Target sequence: MRTGKDLAGLAIIDVRDGKKLGAVDEVVISPDDGRLLGFVMKRGGLFSSEEAIVEMEDVRSIGPDAITVEGDEVVHTPEASAEAFRDARGGDRSLVGRKVVTQGGSVAGQVSDFVVNEEQRRVTALIVGGGLLEQGNALQADRIVSVGPDVIIVRDDGAADGDAGPFAAT

Starting binder sequence: PSYREQVDAIFEQFKEVAAANGIEVSDDRLERFKAYYLEREDDNLAKHPAKYFREFLKFLEKQ

Computed backbone of the complex, before any changes:
């Protein structure tokens, strides 16, 4: 497992020729179910600022030292990406920086980072700071009720066991 | 809550996240990791949990 911040800067490498295609700038997460949708990367030299993307279906491996793909043809412009990928970047449903509120109306803080499982390719926890200590600082993803336009709603601590919320593993 | 109570609560949550990812952390191993923070009295634990979670991940990789 790794955090979103640990994935940032990870090299994206074409295994066909060993070429570095870029480095991860953003990890794109579905606000609906916590699946990793892909990566935004920065390409090339000092004066290039063009964004490029790799969608998760085209990722060969999320390894300890690099993300691998099979060919540079999997690299697209942001405009060519799937609608779900573009919508997840839109800001009104992004995870990092989002306020976290319990179903009971208590502010739990703000998302400072998230935890991913590389094999399952999904978010497994939110790392939350700036809230009350009793609300917790590492919230398991199965506690997420919804990712709304303003806040992320989580179940109260000790709520229903076995409720499989939208981010729960299947 | 005391500094020790904060350390215990935060790292118990980290252990639960690790378990959800198929990584078992024994109580003995967790106590060794917590000892580092108990000696330092780092007041920023609850303010910057992402930093401490990343340190926890690095600790898990070493053992």
């Amino acid at each position: 497992m790794r955090t979103g911040k640990d994935l940032a800067g990870l090299a994206i490498i074409d295994v066909r020729d060993g070429k570095k295609l870029g480095a991860v700038d953003e990890v794109v997460i579905s606000p609906d179910d916590g699946r990793l949708l892909g990566f935004v990367m920065k390409r090339g030299g000092l004066f290039s600022s063009e964004e490029a993307i790799v969608e998760m279906e085209d990722v060969r491996s999320i390894g300890p030292d690099a993300i691998t793909v099979e060919g540079d043809e999997v690299v697209h412009t942001p405009e060519a990406s799937a609608e779900a990928f573009r919508d997840a970047r839109g800001g009104d449903r992004s995870l990092v920086g989002r306020k976290v509120v319990t179903q009971g109306g208590s502010v739990a803080g703000q998302v400072s980072d998230f935890v991913v499982n590389e094999e399952q390719r999904r978010v497994t926890a939110l790392i939350v700071g700036g809230g009350l200590l009793e609300q917790g600082n590492a919230l398991q993803a199965d506690r997420i009720v919804s990712v709304g336009p303003d806040v992320i709603i989580v179940r109260d601590d000790g709520a229903a066991d076995g409720d499989a919320g939208p981010f729960a593993a299947t | 809550p005391s500094y020790r109570e904060q350390v215990d609560a935060i790292f118990e949550q980290f252990k639960e996240v690790a378990a959800a990812n198929g990584i078992e952390v024994s109580d003995d191993r967790l106590e060794r990791f917590k000892a580092y923070y108990l000696e330092r009295e780092d007041d920023n634990l609850a303010k910057h949990p992402a930093k401490y979670f990343r340190e926890f991940l690095k600790f898990l990789e070493k053992q």

The target is a PRC-barrel domain-containing protein from a Chloroflexota bacterium, and the binder is a 63-residue minibinder. The site combines strands bearing the target's Val115, Ala125 and Ile127, its amino terminus, and a glycine-rich stretch running through Leu133 to Asn137. The binder meets it with helices 1 and 3 and nearby loops. All structures and binding effects here are computed, not measured. Each mutant is made from the working design, the best so far, and every replacement is in the binder.

Ala9 in helix 1 has no steady target contact, and Ala50 in helix 3 grazes the target's Ser112, Asp113 and Ile127. Is Ala9Arg/Ala50Ser predicted to be better, worse or tied? About tied, so the working design stays. Arg9 hydrogen-bonds to the target backbone at Leu133 and Glu134, and Ser50 to the target's Asp113. These bonds may only repay the cost of taking polar groups out of water.

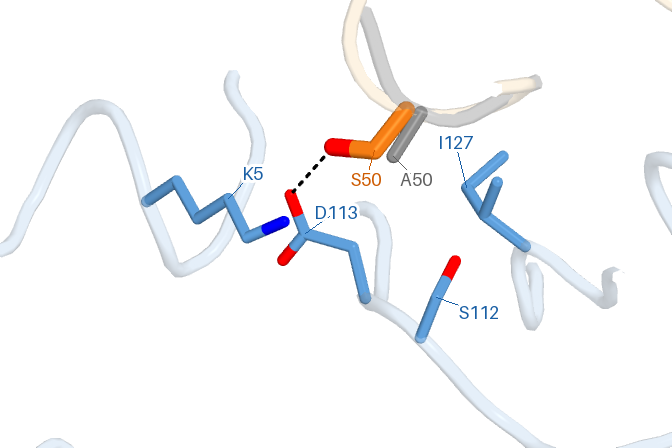
Ala50Ser near the target's Lys5 and Asp113, with the old side chain gray, the new one orange and target residues blue. Only one of the repeated predictions is pictured each time, with dashes for its possible hydrogen bonds; the text counts only contacts that most of the models share.

The binder's loop residue Ala46 rests on the target's Leu133, and its backbone bonds to Asn137. What is expected of Ala9Arg/Ala46Ser? Probably unchanged binding, and neither replacement is kept. Arg9 forms a salt bridge with the target's Asp157, while Ser46 keeps the backbone bond but leaves Leu133. Gain and loss may cancel.

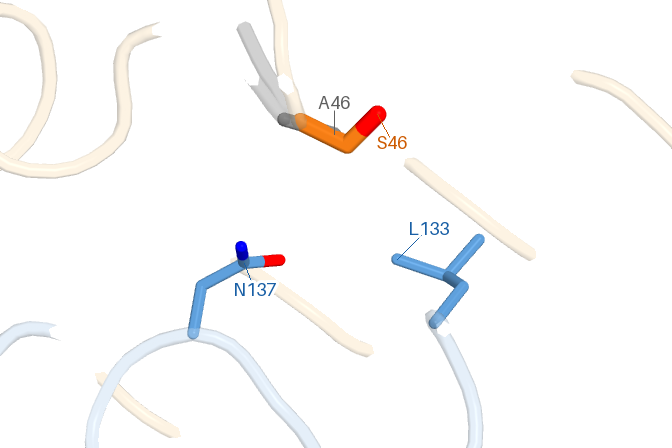
Ala46Ser beside the target's Leu133 and Asn137.

Ile23, in a binder loop, touches the target's Met1, and Pro49 in helix 3 lies against its Ile127, Gly129 and Asn137. Which is predicted to bind more tightly, Ile23Phe/Pro49Asp or the working design? The working design, by far. The mutant finds no reliable placement. A charge against Ile127 or a bulky ring beside Met1 could be responsible.

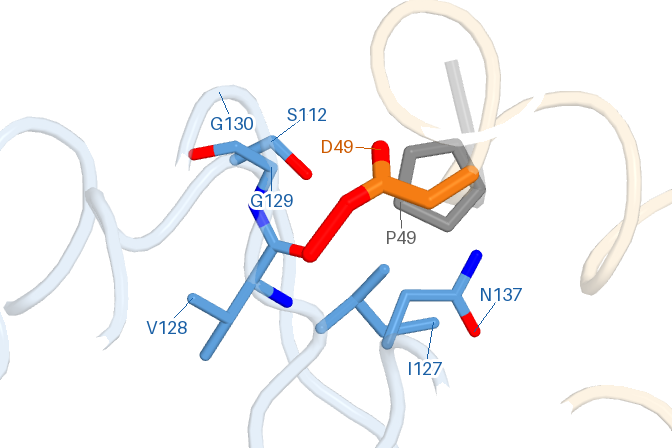
Pro49Asp near the target's Ile127, Gly129 and Asn137.

With Pro49 on that same patch, does Pro49Leu alone rate better, worse or tied? Far worse in the prediction, with no trustworthy pose. Leucine is also nonpolar, so proline's compact shape or its restraint on the backbone probably matters.

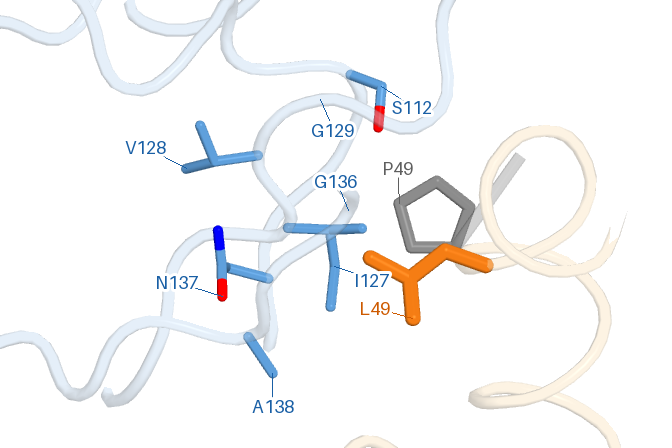
Pro49Leu near the target's Ile127, Gly129 and Asn137.

Asn21 in helix 1 hydrogen-bonds to the target's Asn117 and Thr124, and both it and Leu57 in helix 3 touch the target's Met1. What should Asn21Leu/Leu57Phe do? Predicted binding falls sharply, and the complex is uncertain. Leucine cannot make the amide's bonds, though phenylalanine's bulk may share the blame.

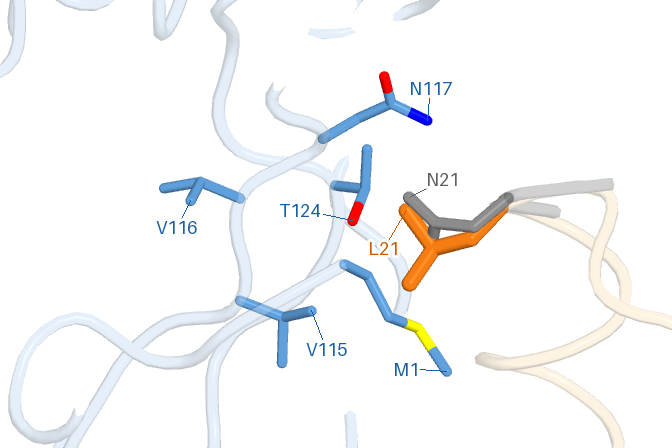
Asn21Leu, overlaid on the working design's pose, near the target's Asn117 and Thr124.

Ala46 still meets the target's Leu133 and Asn137, and Leu57 its Met1. Does the prediction prefer Ala46Ser/Leu57Val or the working design? The mutant, which becomes the working design. Ser46 retains both contacts and adds a backbone-to-backbone bond with the target's Gly130, while Val57 only brushes Met1. A better-seated loop is plausible, but Ala46Ser tied when paired with Ala9Arg, so the credit cannot be assigned.

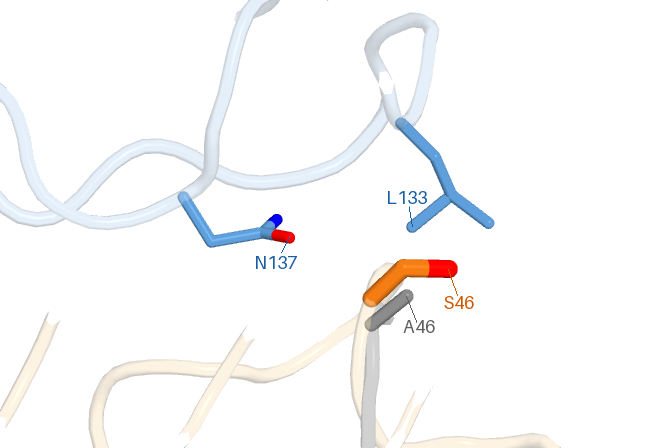
Ala46Ser with the target's Leu133 and Asn137.

Pro49 now touches the target's Val128 as well as Ile127, Gly129 and Asn137. Is Pro49Leu better, worse or tied here? It is computed to be far worse, again without a dependable pose. The longer side chain presumably still fits this patch poorly.

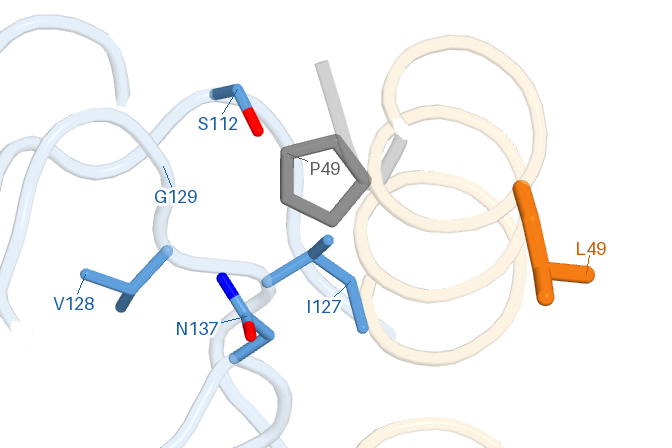
Pro49Leu, overlaid on the working design's pose, near the target's Ile127, Val128 and Gly129.

Asn21 bonds to the target's Asn117 and Thr124, and Ile23 leans on its Met1. What is the expected effect of Asn21Gly/Ile23Val? Probably much weaker binding, as no convincing complex emerges. Glycine removes the amide and may loosen the helix, while valine offers Met1 less surface. Their effects cannot be separated.

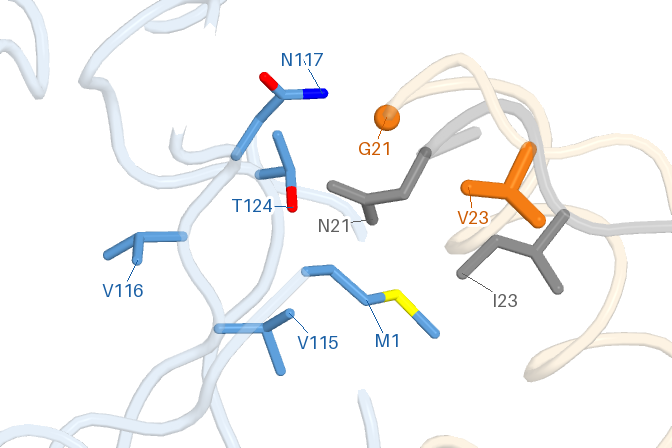
Asn21Gly/Ile23Val near the target's Met1, Asn117 and Thr124.

Tyr36 in helix 2 makes no lasting contact with the target. Which should bind more tightly, Tyr36Leu or the working design? Tyr36Leu is predicted to, and it is carried forward. Leu36 also stays clear of the target, so contacts do not explain the gain. Leucine may suit the binder's own helix or packing better.

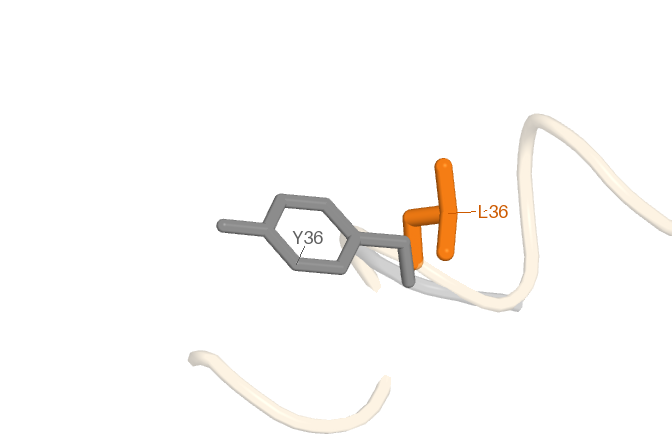
Tyr36Leu, with no target residue near enough to draw.

Ala50 now sits against the target's Ser112. Is Ala50Ser alone predicted to be better, worse or tied? Worse, and it is dropped. Ser50 shifts its contact to the target's Asp113 and hydrogen-bonds there. As in the earlier tie, this bond brings no apparent benefit, perhaps because serine gives up water and favors a helix less than alanine.

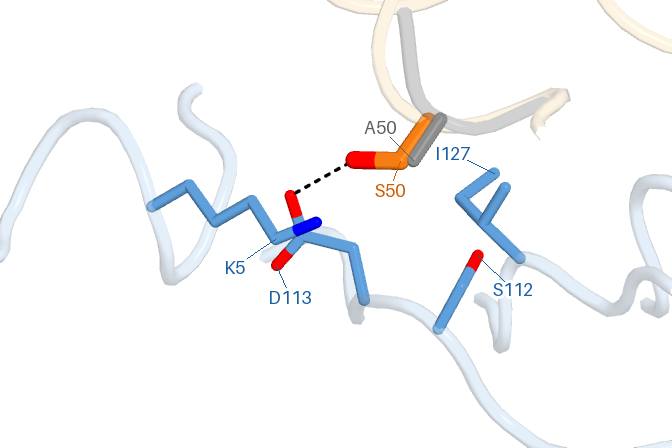
Ala50Ser near the target's Ser112 and Asp113.

Pro49 still covers the target's Ile127, Val128, Gly129 and Asn137. What is expected of Pro49Leu with Leu36 in place? Probably diminished binding, though this time the complex can be read. Leu49 keeps only Ile127 and Asn137, and the binder's Ser46 loses its backbone bonds to the target's Gly130 and Asn137. Leucine seems to displace the neighboring loop, a cost that new packing elsewhere does not cover.

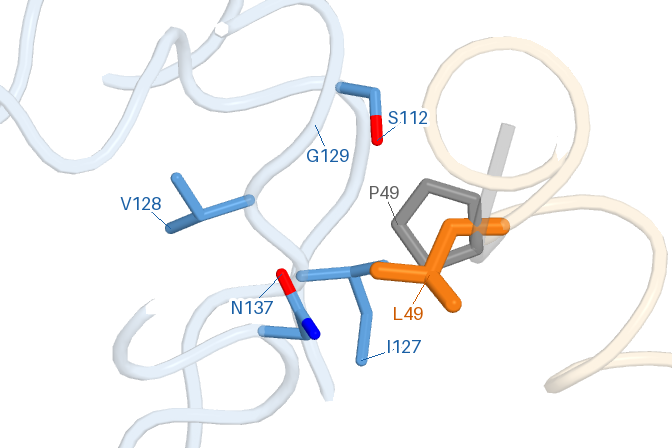
Pro49Leu beside the target's Ile127, Gly129 and Asn137.

Asn21 retains its bonds to the target's Asn117 and Thr124. Which is modelled as tighter, Asn21Asp or the working design? The working design. Asp21 keeps the Asn117 bond and gains one to the target's Met1 backbone, but loses Thr124 and sits near the target's negative Glu118. The site appears to want a neutral group that can both donate and accept hydrogen bonds.

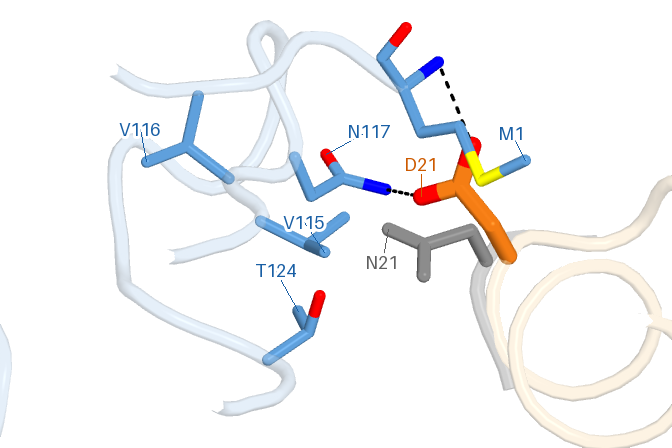
Asn21Asp near the target's Met1, Asn117 and Thr124.

Phe33 in helix 2 has no steady target contact, and Ala50 touches the target's Ser112. Is Phe33Met/Ala50Ser better, worse or tied? Worse, by prediction. Met33 remains off the interface, Ser50 again bonds to the target's Asp113, and the binder's Ser46 loses its bond to the target's Gly130. Ala50Ser already loses alone, so the part played by Met33 is unclear.

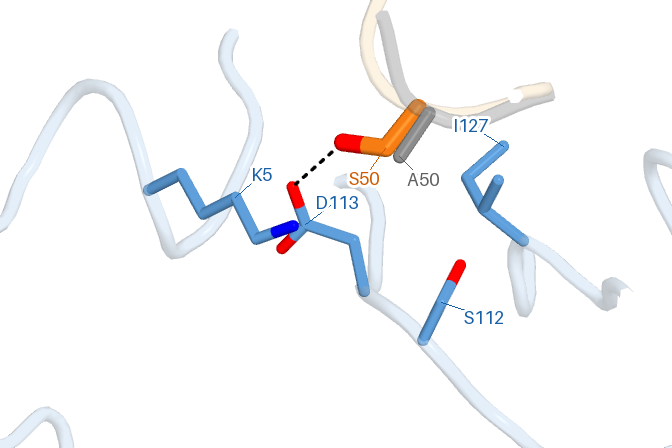
Ala50Ser with the target's Ser112, Asp113 and Ile127.

Glu16 in helix 1 skims the target's Gln140, and Ser46 bonds through its backbone to the target's Gly130 and Asn137. What is the expected result of Glu16Ala/Ser46Asn? Probably improved binding, and both replacements are kept. The Ala16 backbone bonds to Gln140. Asn46 keeps the Gly130 link, bonds to Asn137 and the target's Gly131 backbone, and packs against its Leu133. An amide plausibly suits the exposed backbone of a glycine-rich loop, though either replacement could supply the gain.

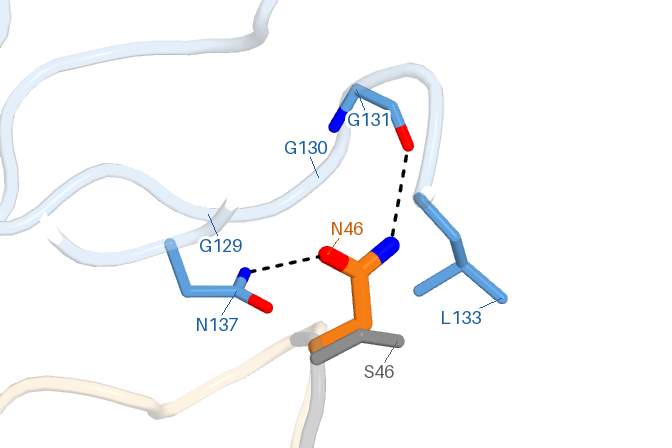
Ser46Asn near the target's Gly130, Gly131, Leu133 and Asn137.

Ala9 remains free of the target, while Asn46 engages its Gly130, Gly131, Leu133 and Asn137. Which has the stronger predicted binding, Ala9Arg/Asn46Ser or the working design? The working design. Arg9 hardly reaches the target's Glu134, Ser46 holds only a backbone bond to Asn137, and Ala16 loses its bond to the target's Gln140. This supports a role for asparagine, without isolating it.

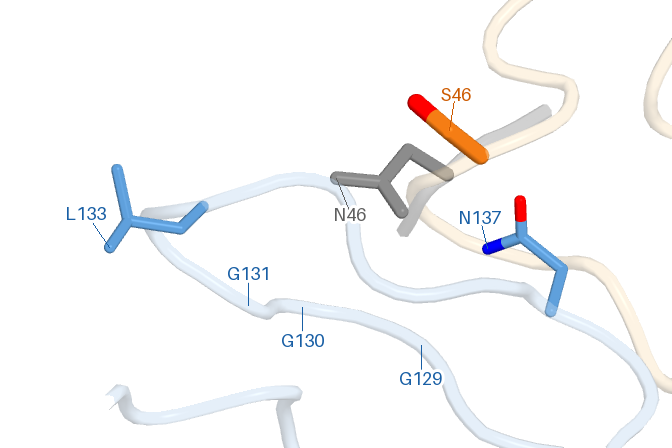
Asn46Ser near the target's Gly130, Gly131, Leu133 and Asn137.

Val17 in helix 1 nestles against the target's Val115 and Ala125, and Asn46 holds the glycine-rich loop. Is Val17Tyr/Asn46His better, worse or tied? Far worse in the prediction, with no credible pose. Tyrosine may be too large for valine's place, and histidine may not reproduce the amide's bonds.

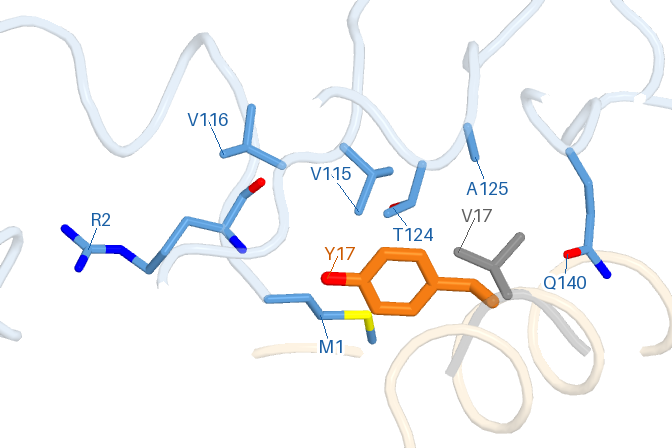
Val17Tyr, overlaid on the working design's pose, near the target's Val115 and Ala125.

The best design carries Glu16Ala/Tyr36Leu/Ala46Asn/Leu57Val. It has a confidently modelled interface and is predicted to bind far better than the start.

Its sequence is: PSYREQVDAIFEQFKAVAAANGIEVSDDRLERFKALYLEREDDNLNKHPAKYFREFVKFLEKQ

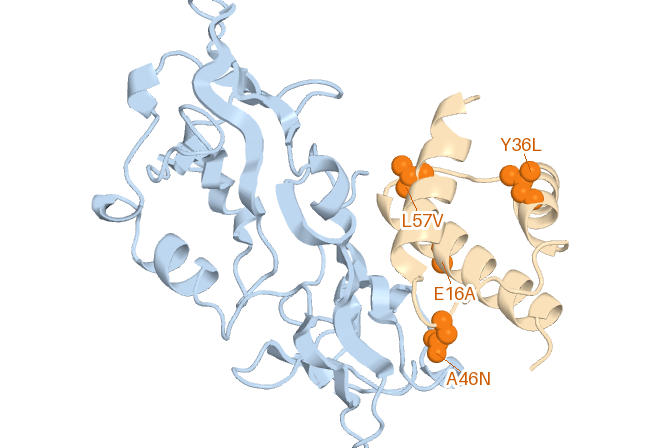
The final complex, with the target pale blue, the binder pale orange and side chains that differ from the start as orange spheres.

The predictions favor a compact nonpolar center. The binder's Pro49 lies on the target's Ile127 through Gly129, Val17 on its Val115 and Ala125, and Ile23 on its Met1. The binder's Phe14 and Phe53 add packing and Gln13 bonds to the target backbone, although these remain untested. Neutral amides are favored on either side, with Asn21 facing the target's Asn117 and Thr124, and Asn46 facing its glycine-rich loop. Small side chains are preferred at binder positions 16, 50 and 57, with direct evidence only at 50, and leucine at 36 helps from outside the interface.

The predictions argue against leucine at 49, a negative charge at 21 and serine at 50. They also caution, from paired replacements only, against aspartate at 49, large aromatics at 17, 23 or 57, and leucine or glycine at 21. Arginine at 9 shows no benefit, even when it adds hydrogen bonds or a salt bridge.